Designing a minibinder against the Immunity MXAN-0049 protein

The target is the Immunity MXAN-0049 protein domain-containing protein from Cystobacterineae.

Target sequence: MSKSSYSILRAIEDPSLCGILSLPDELYPLSWKLAEGRSVAKQYPPDVQFKMTDRYPGILVPDFIQNVVACTLVSEAAKALLEQHARADIEFLPFTLRNHKGRIARERCFIANILGVVDCVDPASTRATPSKMEKGTYLFLNKLGLDMKKVPETARIMRLKQLPSVMIVHEALRAVLQAEGMTGLGFIEIGEECDIRE

Starting binder sequence: MDRRRRRRRRILALLFIIFAGRLLFGGIGPDDREELDDDMMDDMRYAFDRFGLDDDEWKLFRYFARQLLRAPSPEEAVDRANHVVDYFA

The two are predicted to dock like this:
């Protein structure tokens, strides 16, 4: 079987790396919009602070930050590469990251709110758990198949309509991110067994 | 926060606590804890309509519920539920 020109992009889970368990309180009214790729720039408050969770005791801050808040959290360097190479409509929403002791670990981080949502899942080659909370969406994903006729040719990163917290990335964007040595970044091949619970 | 907003916030918190309690401690087996049954979802939607909660409040509830359901362990599920309770406090 030929290798897909797309893959799933994820922040890696690594015990040396920091992680995010919760949004700051002021963002919870926007939380479901951020998870679904809806524009929130007009409602985004100033001086947003995220804090490393003690649940993930690692202290290193990568370019892609692991989290369970259904967000893509990136460094300024990763933001610049996405702006230049993603060919996608992305809202970059600034935040400061505080470490486990409440001190600034990184002054400038961003939520990369990718706005493109694409109905490109092939149900016949996909294995997922349907969500009872919203018809037509998934709760968990264990194997992703794509209908390549439904994938737009211009955008290099996009959300799955059935699971909008999951991004697929074109191989051209993946190659740039890897060549520039972006840290905290992982990829799952289309058709590969996975355990996605984001 | 005015009195009406505080009332709606307390109702939303109560509904989440009932949901979390049923999910975490209500006898849902390991194979079923990752998926809600139809009766529980119908009960939650009915309660939302009964108390006049709006669609944005329903979407926020779903966001919190998904984070709870997606926890990889009971310990992390409890941590996530506690963050939600703290948010409403």
């Amino acid at each position: 079987m030929s290798k897909s020109s797309y893959s799933i992009l994820r922040a890696i889970e690594d015990p040396s790396l920091c992680g995010i368990l919760s949004l700051p309180d002021e963002l919870y009214p926007l939380s479901w919009k951020l998870a679904e790729g809806r524009s929130v720039a007009k409602q985004y408050p100033p001086d947003v602070q995220f804090k490393m969770t003690d649940r993930y005791p690692g202290i290193l801050v990568p370019d892609f930050i692991q989290n369970v808040v259904a967000c893509t959290l990136v460094s300024e360097a990763a933001k610049a590469l996405l702006e230049q190479h993603a060919r996608a409509d992305i809202e970059f929403l600034p935040f400061t990251l505080r470490n486990h002791k409440g001190r600034i670990a990184r002054e400038r981080c961003f939520i990369a709110n990718i706005l493109g949502v694409v109905d490109c899942v092939d149900p016949a080659s996909t294995r997922a758990t349907p969500s009872k909370m919203e018809k037509g969406t998934y709760l968990f994903l264990n194997k992703l198949g794509l209908d390549m006729k439904k994938v737009p040719e211009t955008a290099r990163i996009m959300r799955l309509k059935q699971l909008p917290s999951v991004m697929i990335v074109h191989e051209a964007l993946r190659a740039v991110l890897q060549a520039e040595g972006m840290t905290g970044l992982g990829f799952i091949e289309i058709g590969e067994e996975c355990d996605i619970r984001e | 926060m005015d009195r009406r907003r505080r009332r709606r916030r307390r109702i939303l918190a109560l509904l989440f606590i009932i949901f979390a309690g049923r999910l975490l401690f209500g006898g849902i087996g390991p194979d079923d804890r990752e998926e809600l049954d139809d009766d529980m979802m119908d009960d939650m939607r009915y309660a939302f309509d009964r108390f006049g909660l709006d669609d944005d409040e329903w979407k926020l509830f779903r966001y919190f519920a998904r984070q709870l359901l997606r926890a990889p362990s009971p310990e992390e599920a409890v941590d996530r539920a506690n963050h939600v309770v703290d948010y409403f406090a």

Nothing here was measured in a laboratory: the structures are computed, and so is every effect on binding.

Round 1. With L36F in a binder loop and K59R and L69F in helix 3, predicted affinity goes down. R59 still lies against target W32 and adds a salt bridge to target E36. However, F36 makes no lasting contact, and F69 only grazes target M133, where leucine packed against both M133 and L139. The larger rings may fit poorly, though no change is tested alone. The starting binder remains the working design.

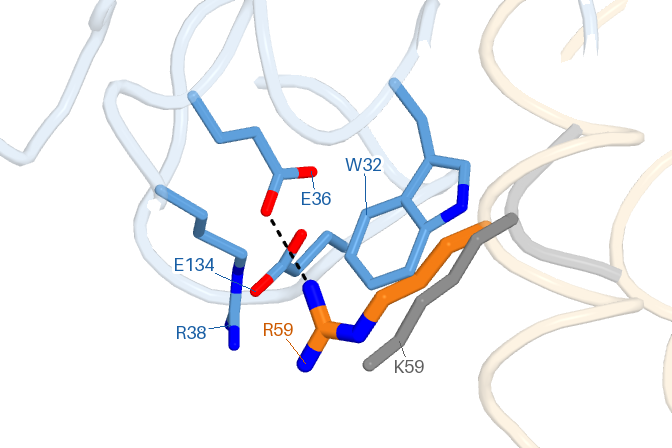
K59R near target W32, E36, R38 and E134, with the old side chain gray, the new one orange and target residues blue. Dashes in these pictures mark polar contacts in a single prediction; some don't hold up in repeat predictions, and the text doesn't count them.

Round 2. Binding strength for the loop variant P72R is predicted to be about level with the working design. The proline had no steady partner. Arginine forms a salt bridge with target E13 but also approaches target R10, so attraction and repulsion may cancel. The change is not kept.

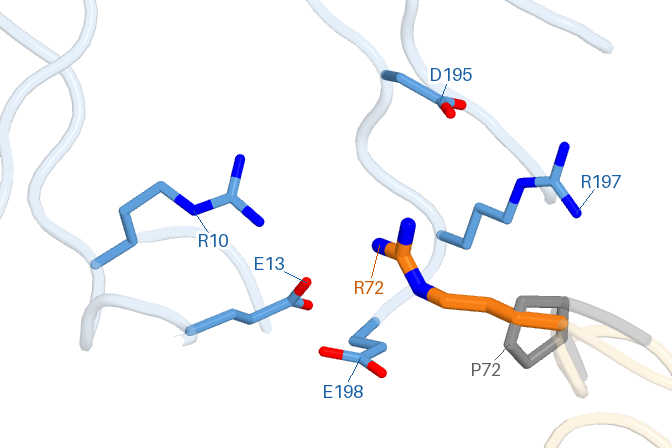
P72R with target R10, E13, D195, R197 and E198.

Round 3. Consider K59F, which is expected to worsen binding greatly. Phenylalanine keeps the contact with target W32 and removes a like-charge approach to target R38, so the contacts do not explain the loss. This site may prefer a flexible, charged side chain to a rigid ring. K59 stays.

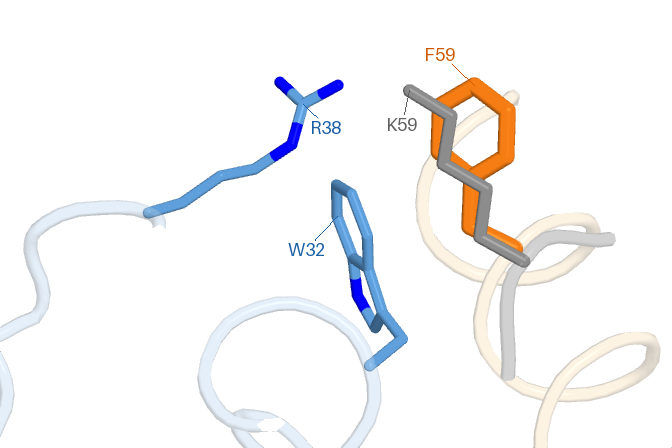
K59F beside target W32 and R38.

Round 4. Together, I18F in helix 1 and W58F and K59R in helix 3 lower the computed affinity. Positions 18 and 58 make no steady target contact before or after, and R59 has the same neighbors as lysine. Elsewhere, binder D38 loses its salt bridge to target K132, and binder Y63 leaves target Y28. The harm may be indirect, and all three changes are dropped.

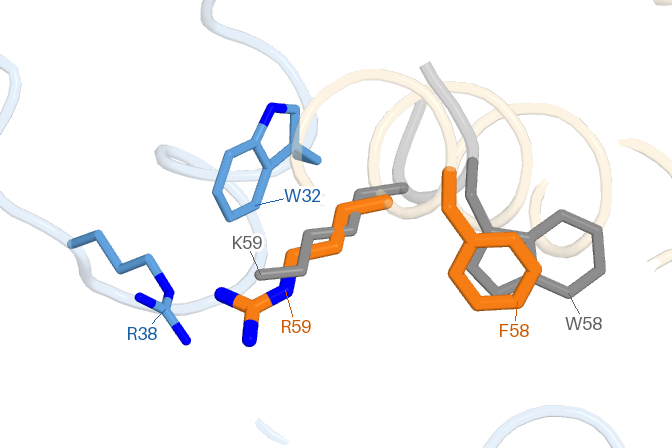
K59R and W58F, with target W32 and R38.

Round 5. With the loop changes E34K and P72R, plus Q67M in helix 3, predicted affinity goes up. K34 gives up packing on target F140 and only brushes T129 and K132, while M67, like the glutamine before it, makes slight contact. R72 pairs with target E13 and rests against R197 despite their like charges, and binder R80 gains a salt bridge to target E198. P72R alone had little effect, so the gain probably needs at least one of the other changes. All three enter the working design.

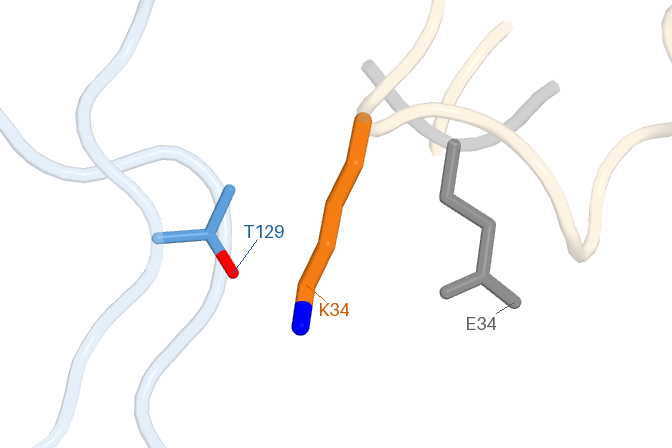
E34K near target T129, with the old binder laid onto the new pose.

Round 6. Binding for Y63H, in helix 3, is modelled as weaker than for the working design. Tyrosine packs against target Y28, S31, W32 and A35 and donates a hydrogen bond to the backbone of V69. Histidine retains only S31 and W32, probably because it is too short to fill the site and reach that backbone. Y63 stays.

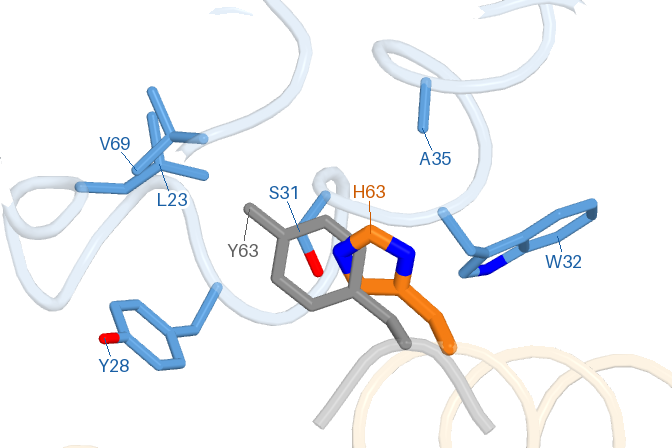
Y63H among target Y28, S31, W32, A35 and V69.

Round 7. Take R70K in helix 3 with R80M and Y87E in helix 4, a set predicted to worsen binding. R70 hydrogen-bonds to the backbone of target L139 and R197 and also packs on F140 and E198, whereas lysine merely rests on R197. M80 gives up the salt bridge to target E198, and E87 brings a negative charge close to target D25. Any of these could be costly, and none is kept.

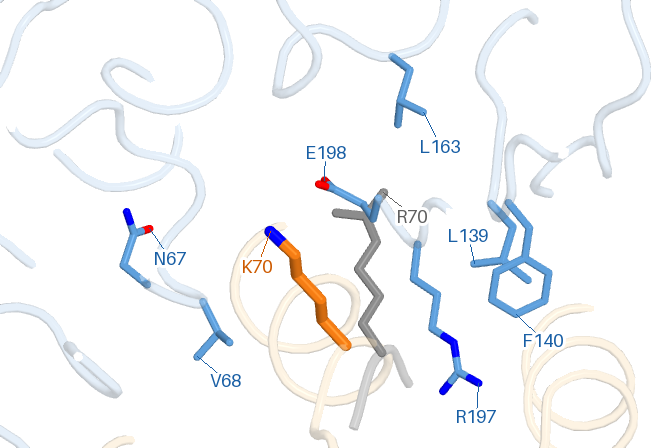
R70K with target L139, F140, R197 and E198.

Round 8. The charge reversal R66E, in helix 3, raises the computed affinity. In the working design, arginine only packs on target M133. Glutamate keeps that contact, adds target L139 and accepts a hydrogen bond from S131. Binder R45 and W58 also gain hydrogen bonds to the M133 backbone, while binder R62 loses one. The shorter acidic side chain seems to suit this target loop better, and E66 joins the working design.

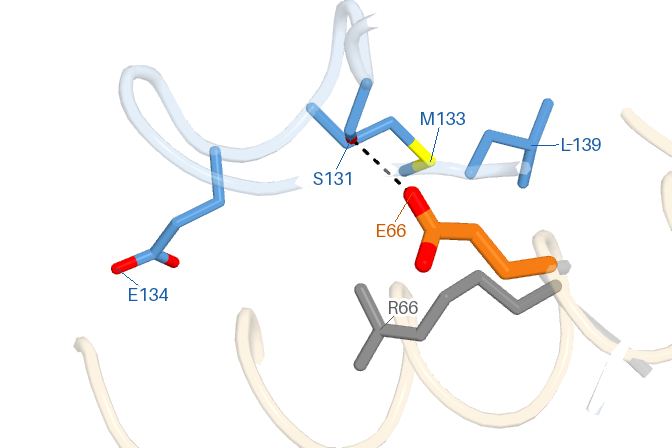
R66E with target S131, M133, E134 and L139.

Round 9. For K59N in helix 3 with R80I and H83W in helix 4, predicted affinity is down. K59 now forms salt bridges with target E36 and E134, which neutral asparagine cannot do. I80 moves from target V68 to L21, and W83 keeps target S22 but loses L21. The missing charge pairs are a plausible cause, though not an isolated one. The set is discarded.

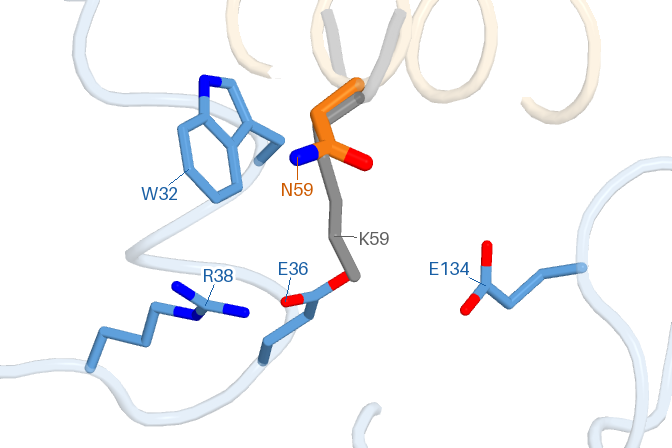
K59N with target W32, E36, R38 and E134.

Round 10. The helix 3 variant Y63I, E66M and R70K is predicted to bind far more weakly than the working design. I63 loses target Y28, A35 and the hydrogen bond to V69. M66 keeps its packing but loses the bond to target S31's counterpart across the site, S131, and K70 loses arginine's bonds to the backbone of target Y138, L139 and R197. Each change removes hydrogen bonding, which may explain the size of the drop. None is kept.

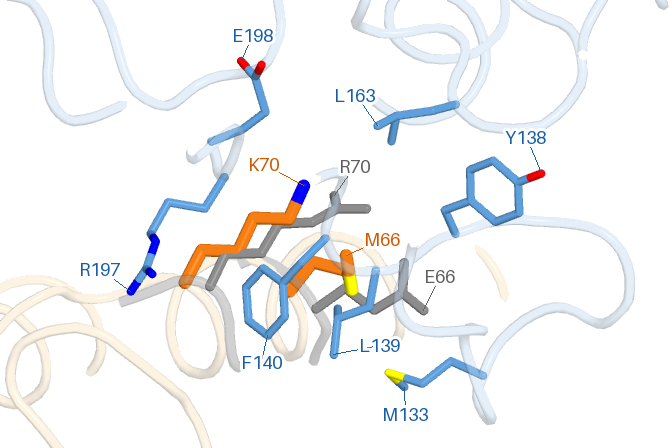
R70K and E66M with target M133, Y138, L139, R197 and E198.

Round 11. Consider L36K in a loop with R62N and A65R in helix 3, which are expected to leave binding about the same. K36 loses contact with target K132. N62 gives up the salt bridge to target E134 and the hydrogen bond to T137, but both it and R65 still touch M133. New contacts from binder K34 to target T129 and L139 may compensate. The working design is unchanged.

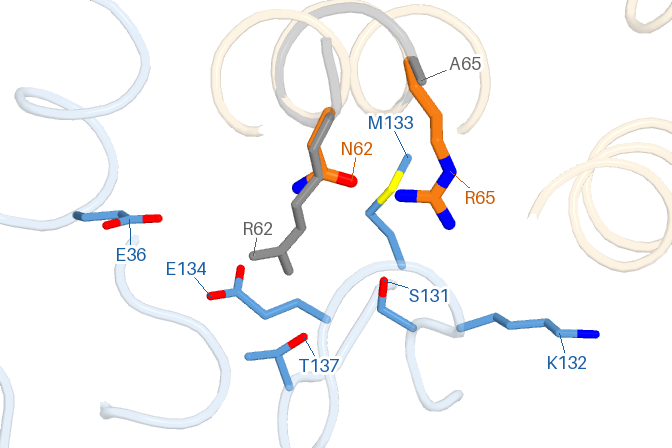
R62N and A65R with target M133, E134 and T137.

Round 12. Together, W58I and A65V in helix 3 and H83V in helix 4 raise the modelled affinity. I58 gives up tryptophan's contacts with target M133, while V65 offers that methionine a larger nonpolar surface than alanine did. V83 keeps target L21 and S22 and adds Y28, and the backbone of binder A71 gains a hydrogen bond to target R197. Better hydrophobic fit may be responsible, but the credit cannot be divided. All three are carried forward.

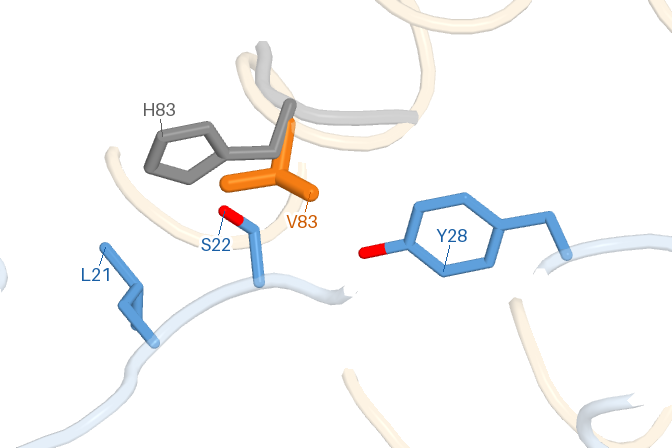
H83V with target L21, S22 and Y28.

Round 13. With F61K and E66R in helix 3 and R72K in the following loop, predicted affinity falls sharply. K61 loses the ring's packing on target M133. R66 trades target S131 and L139 for M133 and a salt bridge to E134, undoing the favorable change of round 8. K72 pairs with target E13 in place of D195. New salt bridges appear not to make up for these losses, and the set is dropped.

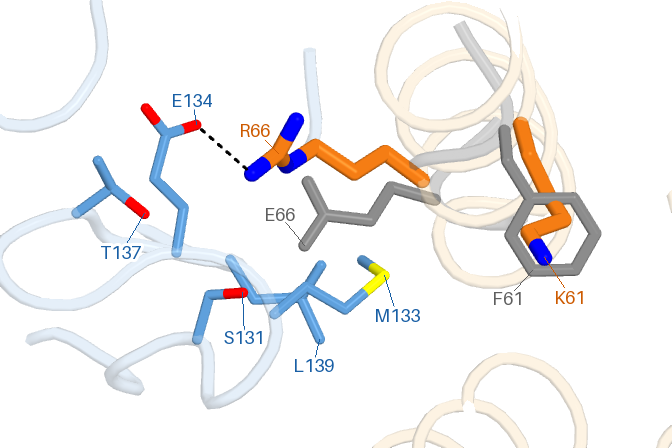
E66R and F61K with target S131, M133, E134 and L139.

Round 14. Binding for R62L and Y63L in helix 3 with R80H in helix 4 is computed to be far weaker than for the working design. L62 keeps only target M133, L63 keeps only target S31, and H80 loses the salt bridge to target E198. Round 11 tolerated the loss of R62's polar contacts, whereas replacing Y63 was costly even alone, so Y63L is a likely contributor. None is kept.

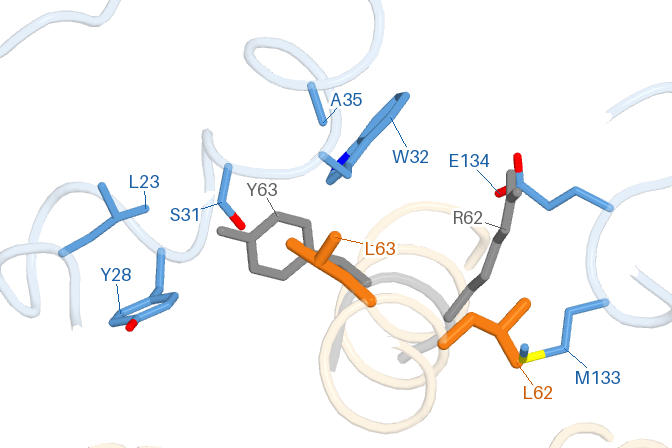
Y63L and R62L with target Y28, S31, W32, M133 and E134.

Round 15. Take M41W in helix 2 with R62N and V65F in helix 3, which are predicted to leave binding roughly unchanged. W41 still packs on target K132 and M133, and F65 on M133. N62 replaces arginine's polar contacts with hydrogen bonds to target E134 and the M133 backbone. This region seems to accept larger side chains without rewarding them. The working design stands.

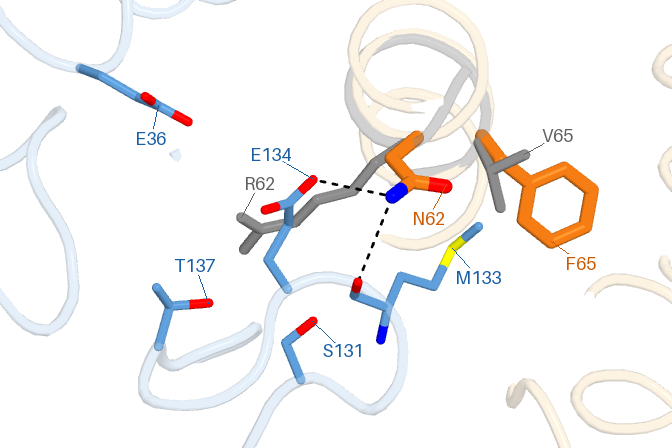
R62N and V65F with target M133, E134 and T137.

Round 16. In helix 3, Y63W, F64M and E66L lower the predicted affinity. W63 covers target S31, W32 and A35 but loses Y28 and the hydrogen bond to V69, suggesting that aromatic bulk cannot replace tyrosine's shape and hydroxyl. M64 keeps its contact with target Y28, while L66 exchanges target S131 and L139 for M133. These changes are also dropped.

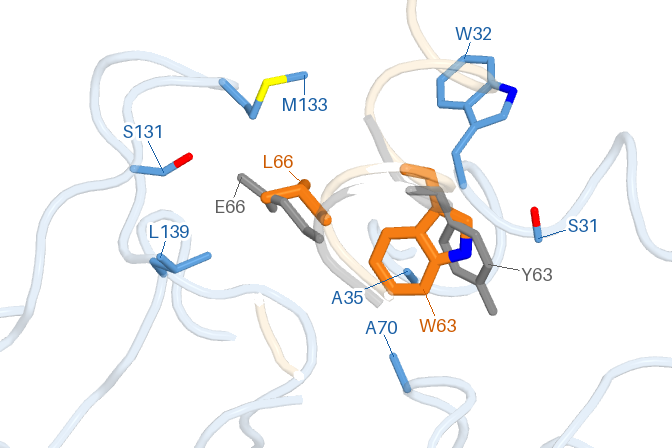
Y63W and E66L with target S31, W32, A35, S131, M133 and L139.

The best design is the one from round 12, carrying E34K, W58I, A65V, R66E, Q67M, P72R and H83V. It is predicted to bind far better than the starting binder, and its interface is modelled with confidence.

Final binder sequence: MDRRRRRRRRILALLFIIFAGRLLFGGIGPDDRKELDDDMMDDMRYAFDRFGLDDDEIKLFRYFVEMLLRARSPEEAVDRANVVVDYFA

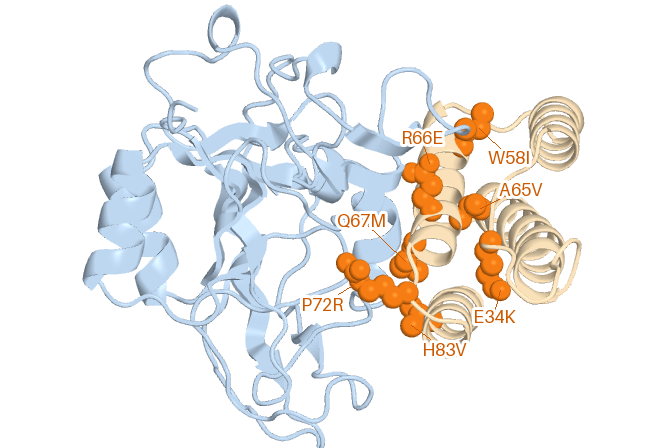
The final complex, with the target pale blue, the binder pale orange and side chains that differ from the start as orange spheres.

Against this target, the predictions favor an interface built on binder helix 3. The clearest preferences, each tested by a single change, are tyrosine at 63 for the patch around target W32 and the V69 backbone, glutamate over arginine at 66 beside target S131, and lysine over phenylalanine at 59, near target W32, E36 and E134.

Combined changes give less certain support to arginine at binder position 70 for the target backbone around L139 and R197, and to arginines at 72 and 80 for target D195 and E198. They also favor nonpolar side chains at binder position 61 against target M133 and at 83 against target L21 and Y28. Binder positions 41, 62 and 65 appear more forgiving. The predictions argue against replacing binder Y63, exchanging R70 for lysine, placing an acid beside target D25, or trading hydrogen-bonding side chains at binder positions 63 and 66 for purely hydrophobic ones.